# Shaping a nanobody against a SnoaL-like polyketide cyclase

The target is a SnoaL-like polyketide cyclase from Burkholderia.

Target sequence: MEDTMIAVVRSLYTDVFDTGNCPAVNNHYHDDAVCHFNGKDLSVESLKSSMRDFVAAHSDIRTTIESVFASGDRTFARLVRDVTEKESGRSRRINIMVEKRFVGDKVKELWFMVDDDQYRNTWAR

Starting nanobody sequence: QLQLVESGGGLVQAGGSMRLSCAASRNLGDFYTGWHRQAPGKQRELVAKIEDERITYADSVKGRFTISRDNTKNTVYLQMNSLKVEDTAVYYCAARDILGGVLYWGQGTQVTVSS

Modelled complex:
């Protein structure tokens, strides 16, 4: 079970998020999964929509898994994502921490934390 | 993708009022939204924004402008009262995706305040 969960986490970044293969999200997330981000509860549909928009706005997307481990029905991952903004040509590095809770072989709940200029800088710029 | 279309701009006399609308191509529940403006020869500046229940205004418009949002109509509004010549600018609707941080802009609507 723990090895299966880690394999799902690795597949999500190498095969789904970094390539923009948004439909494959459905294979790994329950339809009613909940994403917790900065005190806001967002649906799996919101996650998919956000991923689609993110991939459309960036090039050279590469996620490196710095660490990943599982305990019980949970995984914890620390990620670094390198991207280039298509509009500006600027490159940036995003630090990500994510906890996922599984029911069966699919994600039911996740907690998502990022360190990214877009979140630190107000959109007044 | 998200498309934003502003409307309601035009010519108005100083001291007058005007309401801007911004129609979004999809539900705004996953977005922080706001209004910016750009006067001739100046940089674009924040006017007002809504981030969940938090509303923020630029100091220059506090007490005169009111931002609101109707999620059932996918629309953001800017009510502008007691308009001044200094409020003359192109006004842009903006939305930022909460999870991914991608920022979308409308094409802008001109507001001209005459003395």
């Amino acid at each position: 079970m723990e090895d299966t969960m880690i394999a799902v986490v690795r597949s999500l970044y190498t095969d789904v998020f970094d390539t923009g293969n948004c439909p494959a999200v459905n294979n790994h997330y329950h339809d009613d999964a909940v994403c917790h981000f900065n005190g806001k509860d967002l649906s799996v549909e919101s996650l998919k929509s956000s991923m689609r928009d993110f991939v459309a706005a960036h090039s050279d997307i590469r996620t490196t898994i710095e660490s990943v481990f599982a305990s019980g029905d949970r995984t914890f991952a620390r990620l670094v994502r390198d991207v280039t903004e298509k509009e500006s040509g600027r490159s940036r590095r995003i630090n990500i921490m994510v906890e996922k809770r599984f029911v069966g072989d699919k994600v039911k709940e996740l907690w998502f934390m990022v360190d990214d200029d877009q979140y630190r800088n107000t959109w007044a710029r | 993708q998200l498309q934003l279309v502003e409307s309601g701009g035009g010519l108005v006399q100083a001291g007058g009022s005007m309401r801007l609308s911004c129609a979004a191509s999809r539900n705004l529940g996953d977005f922080y939204t706001g209004w910016h403006r750009q006067a001739p020869g100046k940089q674009r500046e924040l006017v007002a924004k809504i981030e969940d229940e938090r509303i923020t205004y630029a100091d220059s418009v506090k007490g005169r402008f009111t931002i609101s949002r109707d999620n059932t109509k996918n629309t953001v509004y800017l009510q502008m009262n007691s308009l001044k010549v200094e409020d003359t600018a192109v006004y842009y609707c903006a939305a930022r995706d909460i999870l991914g941080g991608v920022l979308y802009w409308g094409q802008g609507t001109q507001v001209t305040v005459s003395s």

All structures and binding outcomes described here are computed predictions, and none comes from an experiment.

## CDR3 and the surrounding contacts

Variant 1 changes the binder's Arg26 to Tyr and Arg96 to Thr. Arg26, in CDR1, hydrogen-bonds to target Ser49 and forms a salt bridge with Asp53. Arg96, in CDR3, bonds to the backbone of target Gln118 and lies against Trp123. What does replacing both arginines do?

Result: Predicted affinity is far lower, so the starting design remains the parent sequence, the best so far and the base for new mutations. No reliable binding geometry emerges. Losing the arginines' polar contacts may be responsible, but neither mutation is tested alone.

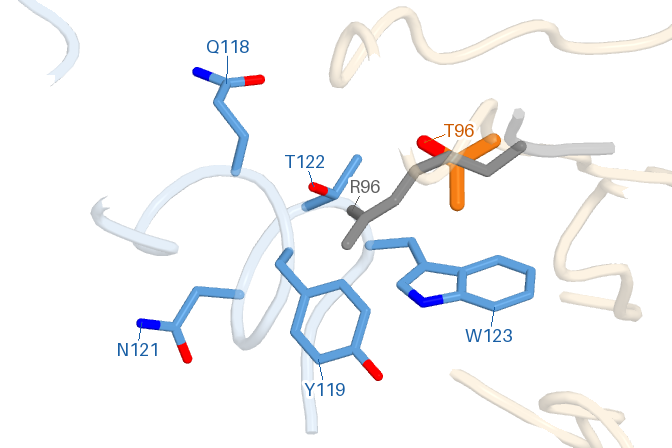
Arg96 to Thr near target Gln118, Tyr119 and Trp123, with the old side chain gray, the new one orange and target residues blue. Each close-up shows one of several predicted models, with close polar atoms joined by dashes; the text goes by what most predictions agree on, which may be fewer bonds.

Variant 2 combines Ile98 to Leu with Gly101 to Leu. Ile98 rests on target Phe37 and Lys40, while Gly101 only grazes target Tyr119. How do the leucines fare?

Result: Predicted affinity is essentially unchanged, and neither is kept. Leu98 trades target Phe37 for Leu42. Leu101 reaches target Phe54, Ile94 and Val114 and makes a backbone hydrogen bond to Arg92. The contacts do not explain why these additions bring no benefit.

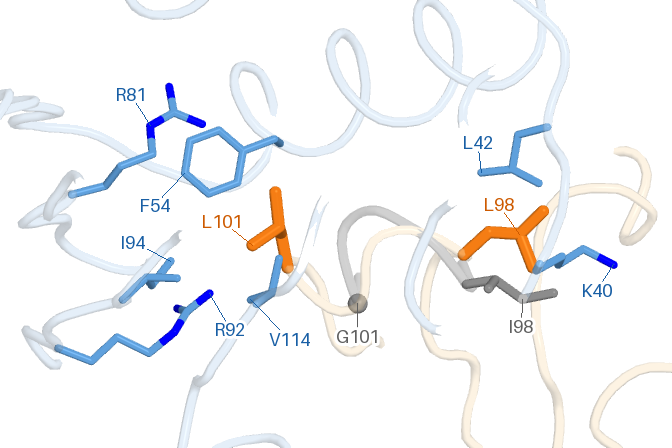
Gly101 to Leu and Ile98 to Leu, with target Lys40, Leu42, Phe54 and Val114.

In variant 3, Lys49 to Tyr alters a CDR2 residue lying against target Trp123, and Val102 to Ser alters one touching target Ala57. What follows?

Result: This is a much poorer predicted binder, with no dependable placement on the target. Serine may give up a useful nonpolar contact, or tyrosine may crowd the tryptophan.

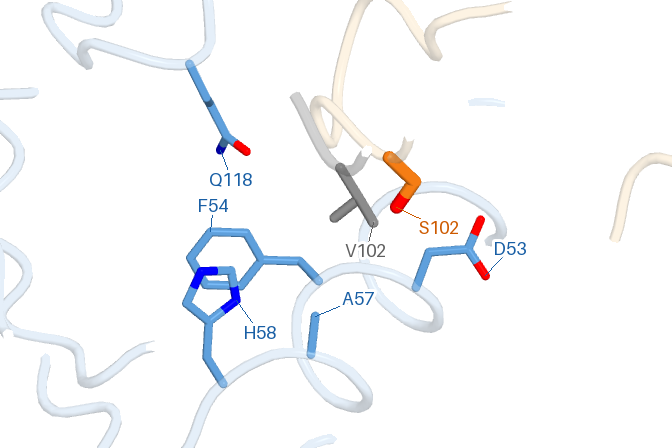
Val102 to Ser beside target Asp53, Phe54 and Ala57.

Variant 4 pairs Gly101 to Leu with Val102 to Leu. The glycine skims target Tyr119, and the valine meets target Ala57. What does the extra bulk do?

Result: Predicted affinity stays about level, and the parent sequence stands. Leu101 repeats its earlier contacts, and Leu102 meets target Asp53 and Phe54. The binder shifts, however, losing hydrogen bonds to target Ser46, Ser49 and Ser50, which may cancel the added packing.

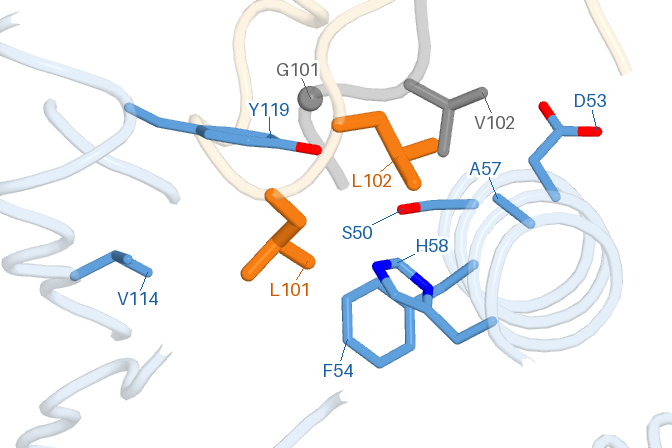
Val102 to Leu and Gly101 to Leu among target Asp53, Phe54 and Val114.

## The CDR3 tip and the Ser46 to Ala57 helix

Variant 5 carries Glu51 to Tyr and Gly100 to Asn. Glu51 in CDR2 hydrogen-bonds to target Trp123, and the Gly100 backbone bonds to target Ser50. How does the design respond?

Result: The pair is expected to hurt binding. The modelled complex is too uncertain to show new contacts or reveal which mutation matters.

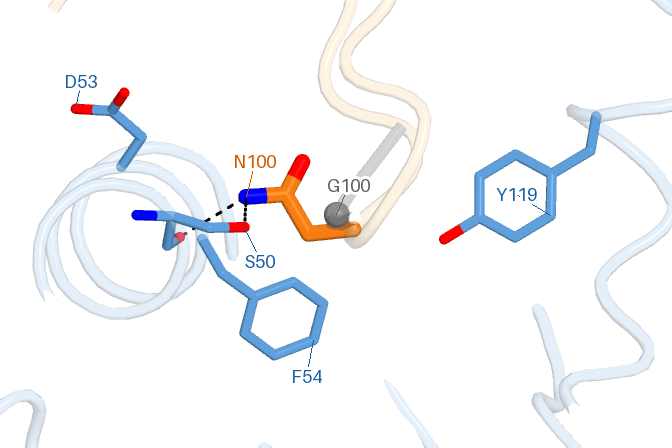
Gly100 to Asn near target Ser50, Phe54 and Tyr119.

Variant 6 makes only Gly100 to Tyr. What happens when a hydroxyl-bearing ring replaces the glycine bonded to target Ser50?

Result: Predicted affinity is far lower, and no convincing bound arrangement appears. Some feature of tyrosine seems to suit this site badly, though this variant alone cannot say which.

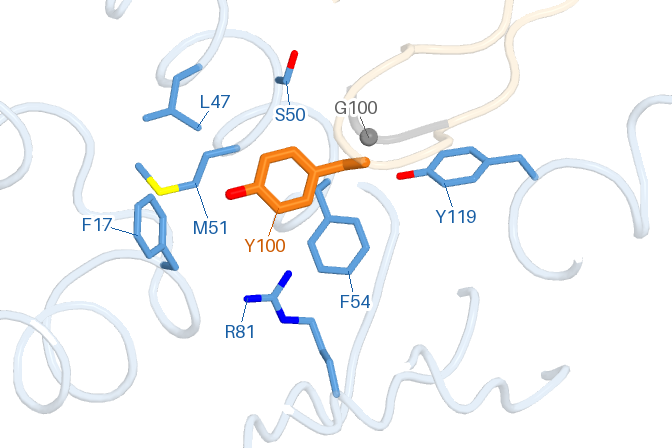
Gly100 to Tyr among target Phe17, Leu47, Met51 and Phe54.

Variant 7 introduces Asp30 to Leu and Leu103 to Ile. Asp30 in CDR1 touches and hydrogen-bonds to target Ser46, while Leu103 leans on target Trp123. What is the effect?

Result: The variant is a poorer predicted binder, and its position on the target is uncertain. A leucine side chain cannot hydrogen-bond to serine, which may contribute, as may isoleucine's different branching.

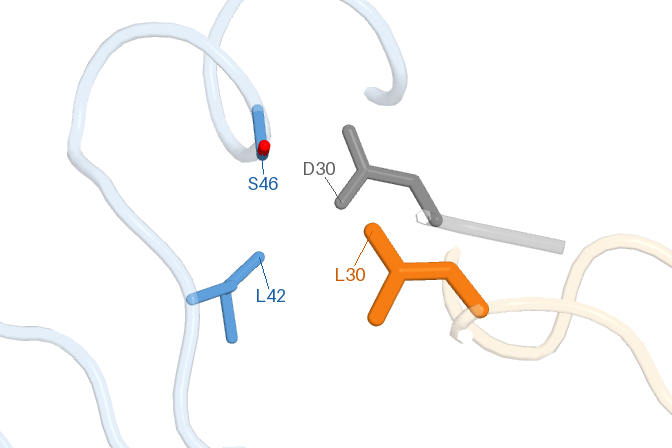
Asp30 to Leu beside target Leu42 and Ser46.

Variant 8 has the single mutation Gly100 to Phe. How does a plain aromatic ring compare with glycine and its backbone bond to target Ser50?

Result: Predicted affinity is higher, and this becomes the parent sequence. Phe100 loses that bond but nestles among target Phe17, Leu47, Ser50, Met51 and Phe54, while binder Leu99 gains contact with target Phe112. This largely hydrophobic pocket probably rewards a nonpolar ring. Tyrosine differs only by its hydroxyl, which may lack room or a bonding partner there.

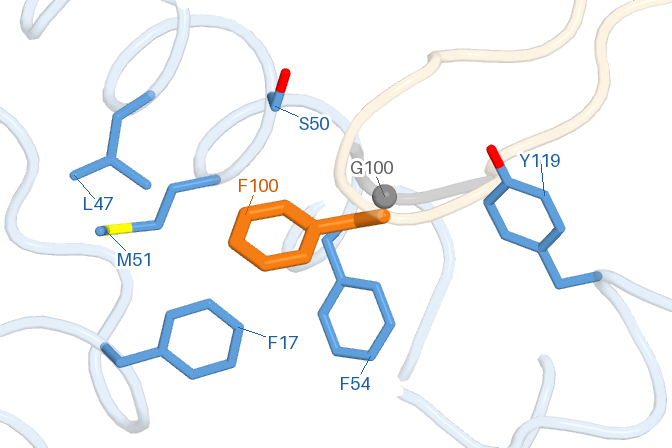
Gly100 to Phe among target Phe17, Leu47, Met51 and Phe54.

## Around target Trp123 and Asp53

Variant 9 combines Tyr32 to Ile with Ala94 to Trp. Tyr32 lightly brushes target Asn38, Lys40, Tyr119 and Trp123, and Ala94 sits against that same tryptophan. What comes of this exchange of sizes?

Result: It is expected to hurt binding badly, and no trustworthy complex forms. Tryptophan may be too large for alanine's place, although losing the tyrosine could also matter.

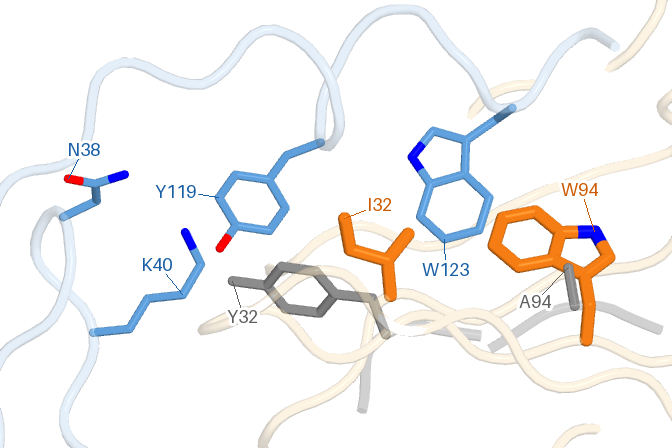
Tyr32 to Ile and Ala94 to Trp, with target Asn38, Lys40, Tyr119 and Trp123.

Variant 10 makes Ala94 to Leu and Asp97 to Arg. Ala94 touches target Trp123. Asp97 contacts and hydrogen-bonds to target Ser50, close to the target's similarly charged Asp53. Which way does the prediction move?

Result: This is a better predicted binder, and both mutations join the parent sequence. Arg97 bonds to target Ser49 and Ser50 and forms a salt bridge with Asp53. Leu94 stays against target Trp123, and binder Arg96 gains a salt bridge to target Asp116. Turning repulsion into attraction is a plausible cause, but the leucine's share cannot be separated.

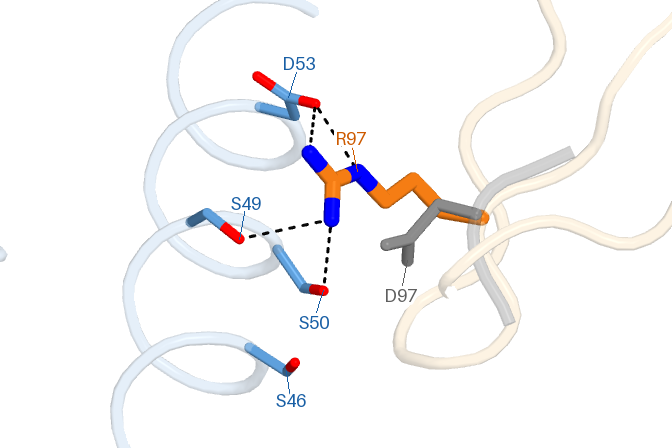
Asp97 to Arg beside target Ser49, Ser50 and Asp53.

Variant 11 brings Arg96 to Gln and Leu103 to Ala. Arg96 now pairs with target Asp116, bonds to Gln118 and lies against Tyr119 and Trp123. Leu103 contacts target Gln118, Thr122 and Trp123. What do shorter side chains do here?

Result: Together they are expected to help binding, and both are carried forward. Gln96 gives up the salt bridge but keeps the aromatic contacts and hydrogen-bonds to target Thr122 and Trp123. Ala103 hardly reaches the target, while binder framework residues His36 and Leu46 settle against target Trp123. The smaller pair may let that tryptophan seat more snugly.

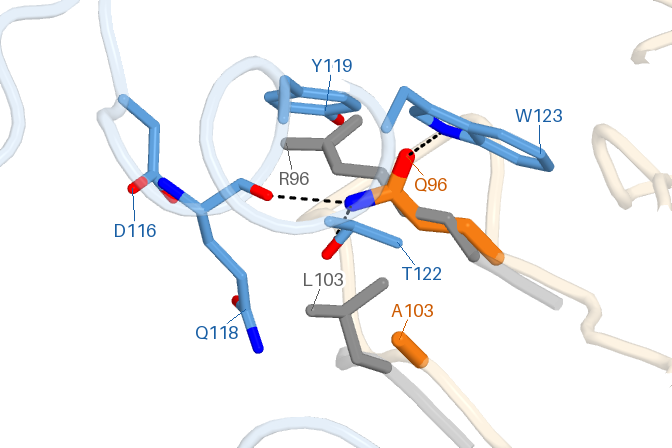
Arg96 to Gln and Leu103 to Ala near target Asp116, Thr122 and Trp123.

## The hydrophobic pocket and its rim

Variant 12 contains Leu99 to Glu and Gly101 to Trp. Leu99 sits among target Cys35, Phe37, Leu42, Leu47 and Phe112, and the Gly101 backbone bonds to target Tyr119. How are a charge and a large ring received?

Result: Predicted affinity is much lower. Glu99 bonds to target Ser50 but loses Cys35, Leu47 and Phe112. Trp101 touches target Phe37, and its backbone bonds to target Arg92 instead of Tyr119. Placing a carboxylate in nonpolar surroundings is probably costly, and the tryptophan may add strain.

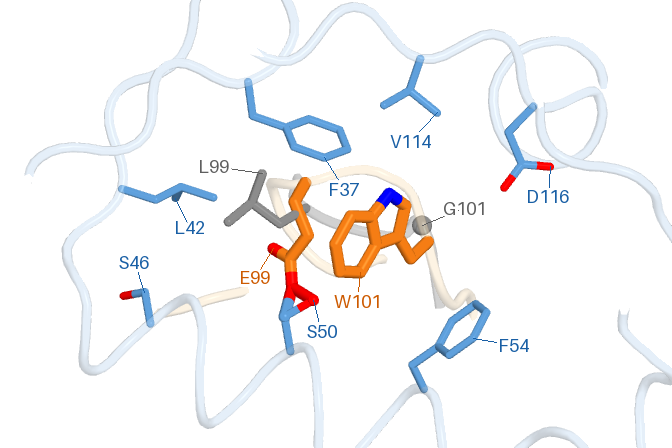
Leu99 to Glu and Gly101 to Trp, with target Phe37, Leu42 and Ser50.

Variant 13 changes Arg97 to Pro and Ile98 to Gln. Arg97 engages target Ser49, Ser50 and Asp53. Ile98 covers target Phe37, Lys40 and Leu42, with a backbone bond to Tyr119. What is the outcome?

Result: A far poorer predicted binder emerges, without a credible bound position. Proline cannot form the salt bridge and may distort the loop, while glutamine puts a polar group on a mostly nonpolar patch.

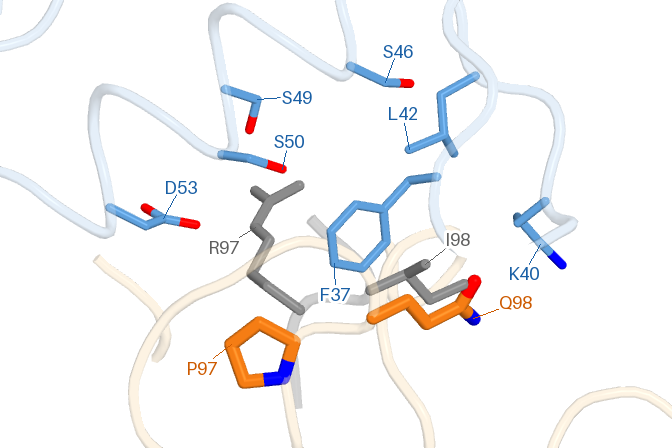
Ile98 to Gln and Arg97 to Pro near target Phe37, Leu42, Ser50 and Asp53.

Variant 14 makes Ile98 to Val, against target Phe37, Lys40 and Leu42, and Phe100 to Ser, in the pocket around target Phe17. What does trimming both do?

Result: It is expected to hurt binding greatly. Val98 no longer reaches target Leu42. Ser100 makes a backbone bond to target Ser50 and still touches Phe54, but loses Phe17, Leu47 and Met51. The emptied pocket is the likely main cost, consistent with variant 8.

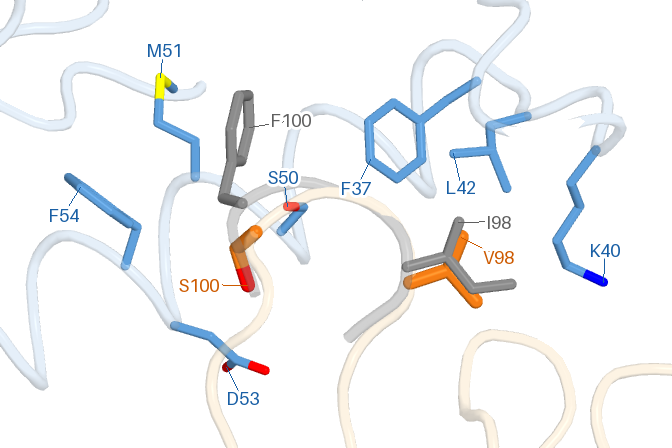
Phe100 to Ser and Ile98 to Val among target Phe37, Leu42, Met51 and Phe54.

Variant 15 joins Gly29 to Gln with Arg97 to Ile. Gly29 is just within reach of target Lys40, and Arg97 bonds to target Ser49, Ser50 and Asp53. How does it compare with the parent sequence?

Result: Its predicted affinity is far lower. Gln29 merely brushes target Ser46. Ile97 touches target Ser50 and Asp53 without polar bonds, and binder residues 98, 100 and 101 lose their backbone bonds to target Tyr119. This suggests that the arginine also helps position the loop.

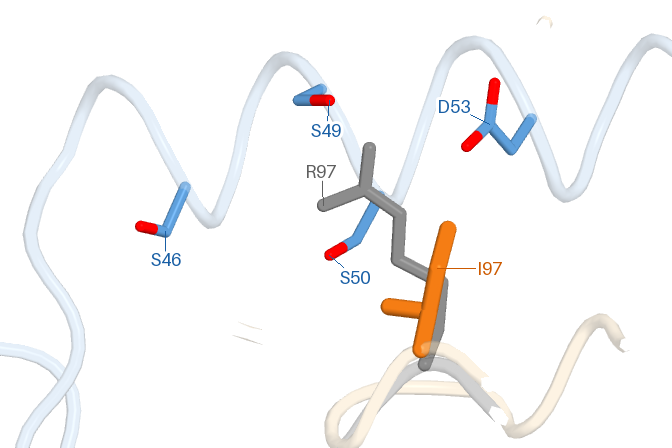
Arg97 to Ile beside target Ser49, Ser50 and Asp53.

Variant 16 has Gly101 to His and Tyr104 to Val. The Gly101 backbone hydrogen-bonds to target Tyr119, and Tyr104 bonds to target Asp53. What changes?

Result: The design is a poorer predicted binder. His101 rests against target Tyr119, but the loop's backbone bonds to that residue disappear, and Val104 finds no lasting partner. The new packing probably fails to repay the lost hydrogen bonds.

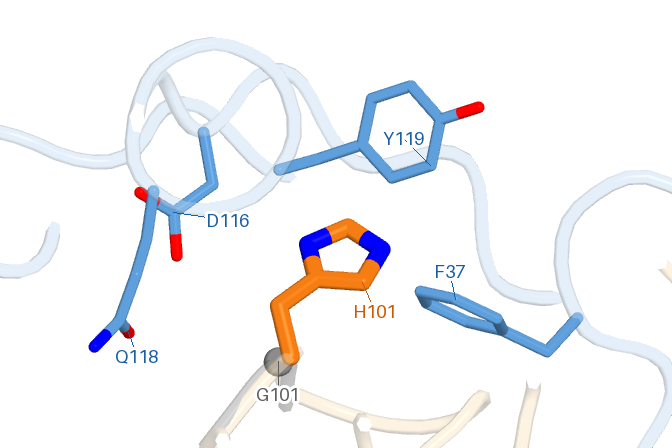
Gly101 to His near target Phe37, Asp116 and Tyr119.

Variant 17 combines Arg26 to Gln with Leu99 to Trp. Arg26 forms a salt bridge with target Asp53, and Leu99 occupies the hydrophobic patch around target Cys35 and Phe37. How does this pair fare?

Result: Predicted affinity is lower. Gln26 has no stable target contact. Trp99 keeps most of the patch but exchanges target Cys35 for Ser50, and binder Arg97 loses its bond to that serine. Either the missing salt bridge or crowding by the ring could be responsible.

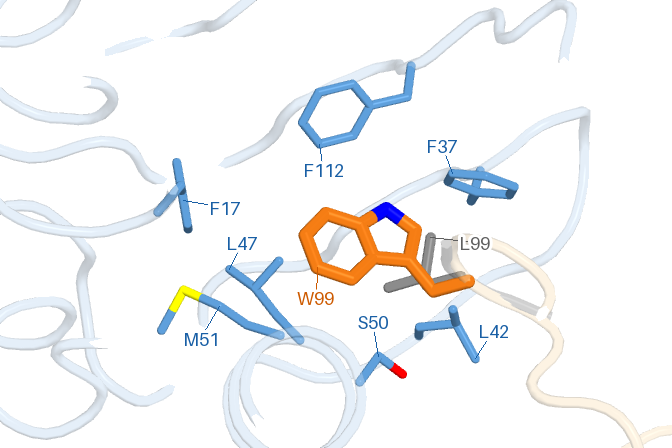
Leu99 to Trp among target Phe37, Leu42, Leu47, Ser50 and Phe112.

## The whole interface

The best design is variant 11, a far better predicted binder than the starting nanobody. It carries Ala94 to Leu, Arg96 to Gln, Asp97 to Arg, Gly100 to Phe and Leu103 to Ala.

Final sequence: QLQLVESGGGLVQAGGSMRLSCAASRNLGDFYTGWHRQAPGKQRELVAKIEDERITYADSVKGRFTISRDNTKNTVYLQMNSLKVEDTAVYYCLAQRILFGVAYWGQGTQVTVSS

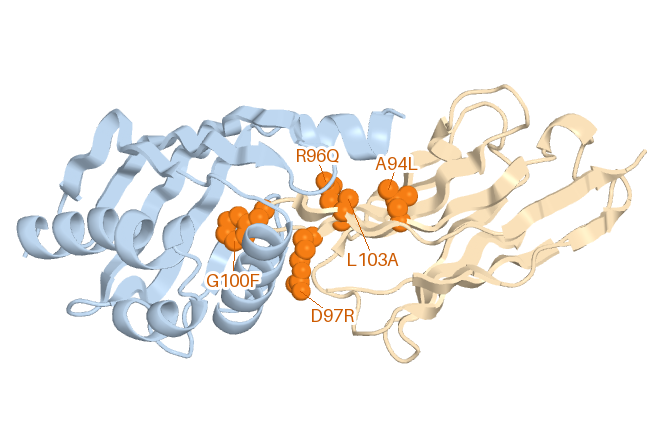
The final complex, with the target pale blue, the binder pale orange and side chains that differ from the start as orange spheres.

The predictions favor a hydrophobic CDR3 tip. Binder Ile98 and Leu99 cover the surface around target Phe37 and Leu42, while Phe100 fills the pocket lined by target Phe17, Leu47, Met51 and Phe54. Only Phe100 has its predicted benefit shown in isolation.

At the rim, they favor complementary polar groups: binder Arg97, Arg26 and Tyr104 around target Asp53, and binder Asp30 at target Ser46. Glycine suffices at binder position 101, where the loop backbone bonds to target Tyr119. Near target Trp123, the favored combination is a medium nonpolar Leu94, a hydrogen-bonding Gln96 and a small Ala103.

The predictions argue against tyrosine at binder position 100. Less certainly, because the evidence comes from paired mutations, they also disfavor polar or charged side chains at 98 to 100, tryptophan at 94 or 99, and removal of the arginines facing target Asp53. Extra contacts alone do not reliably raise predicted affinity, especially when they displace existing hydrogen bonds.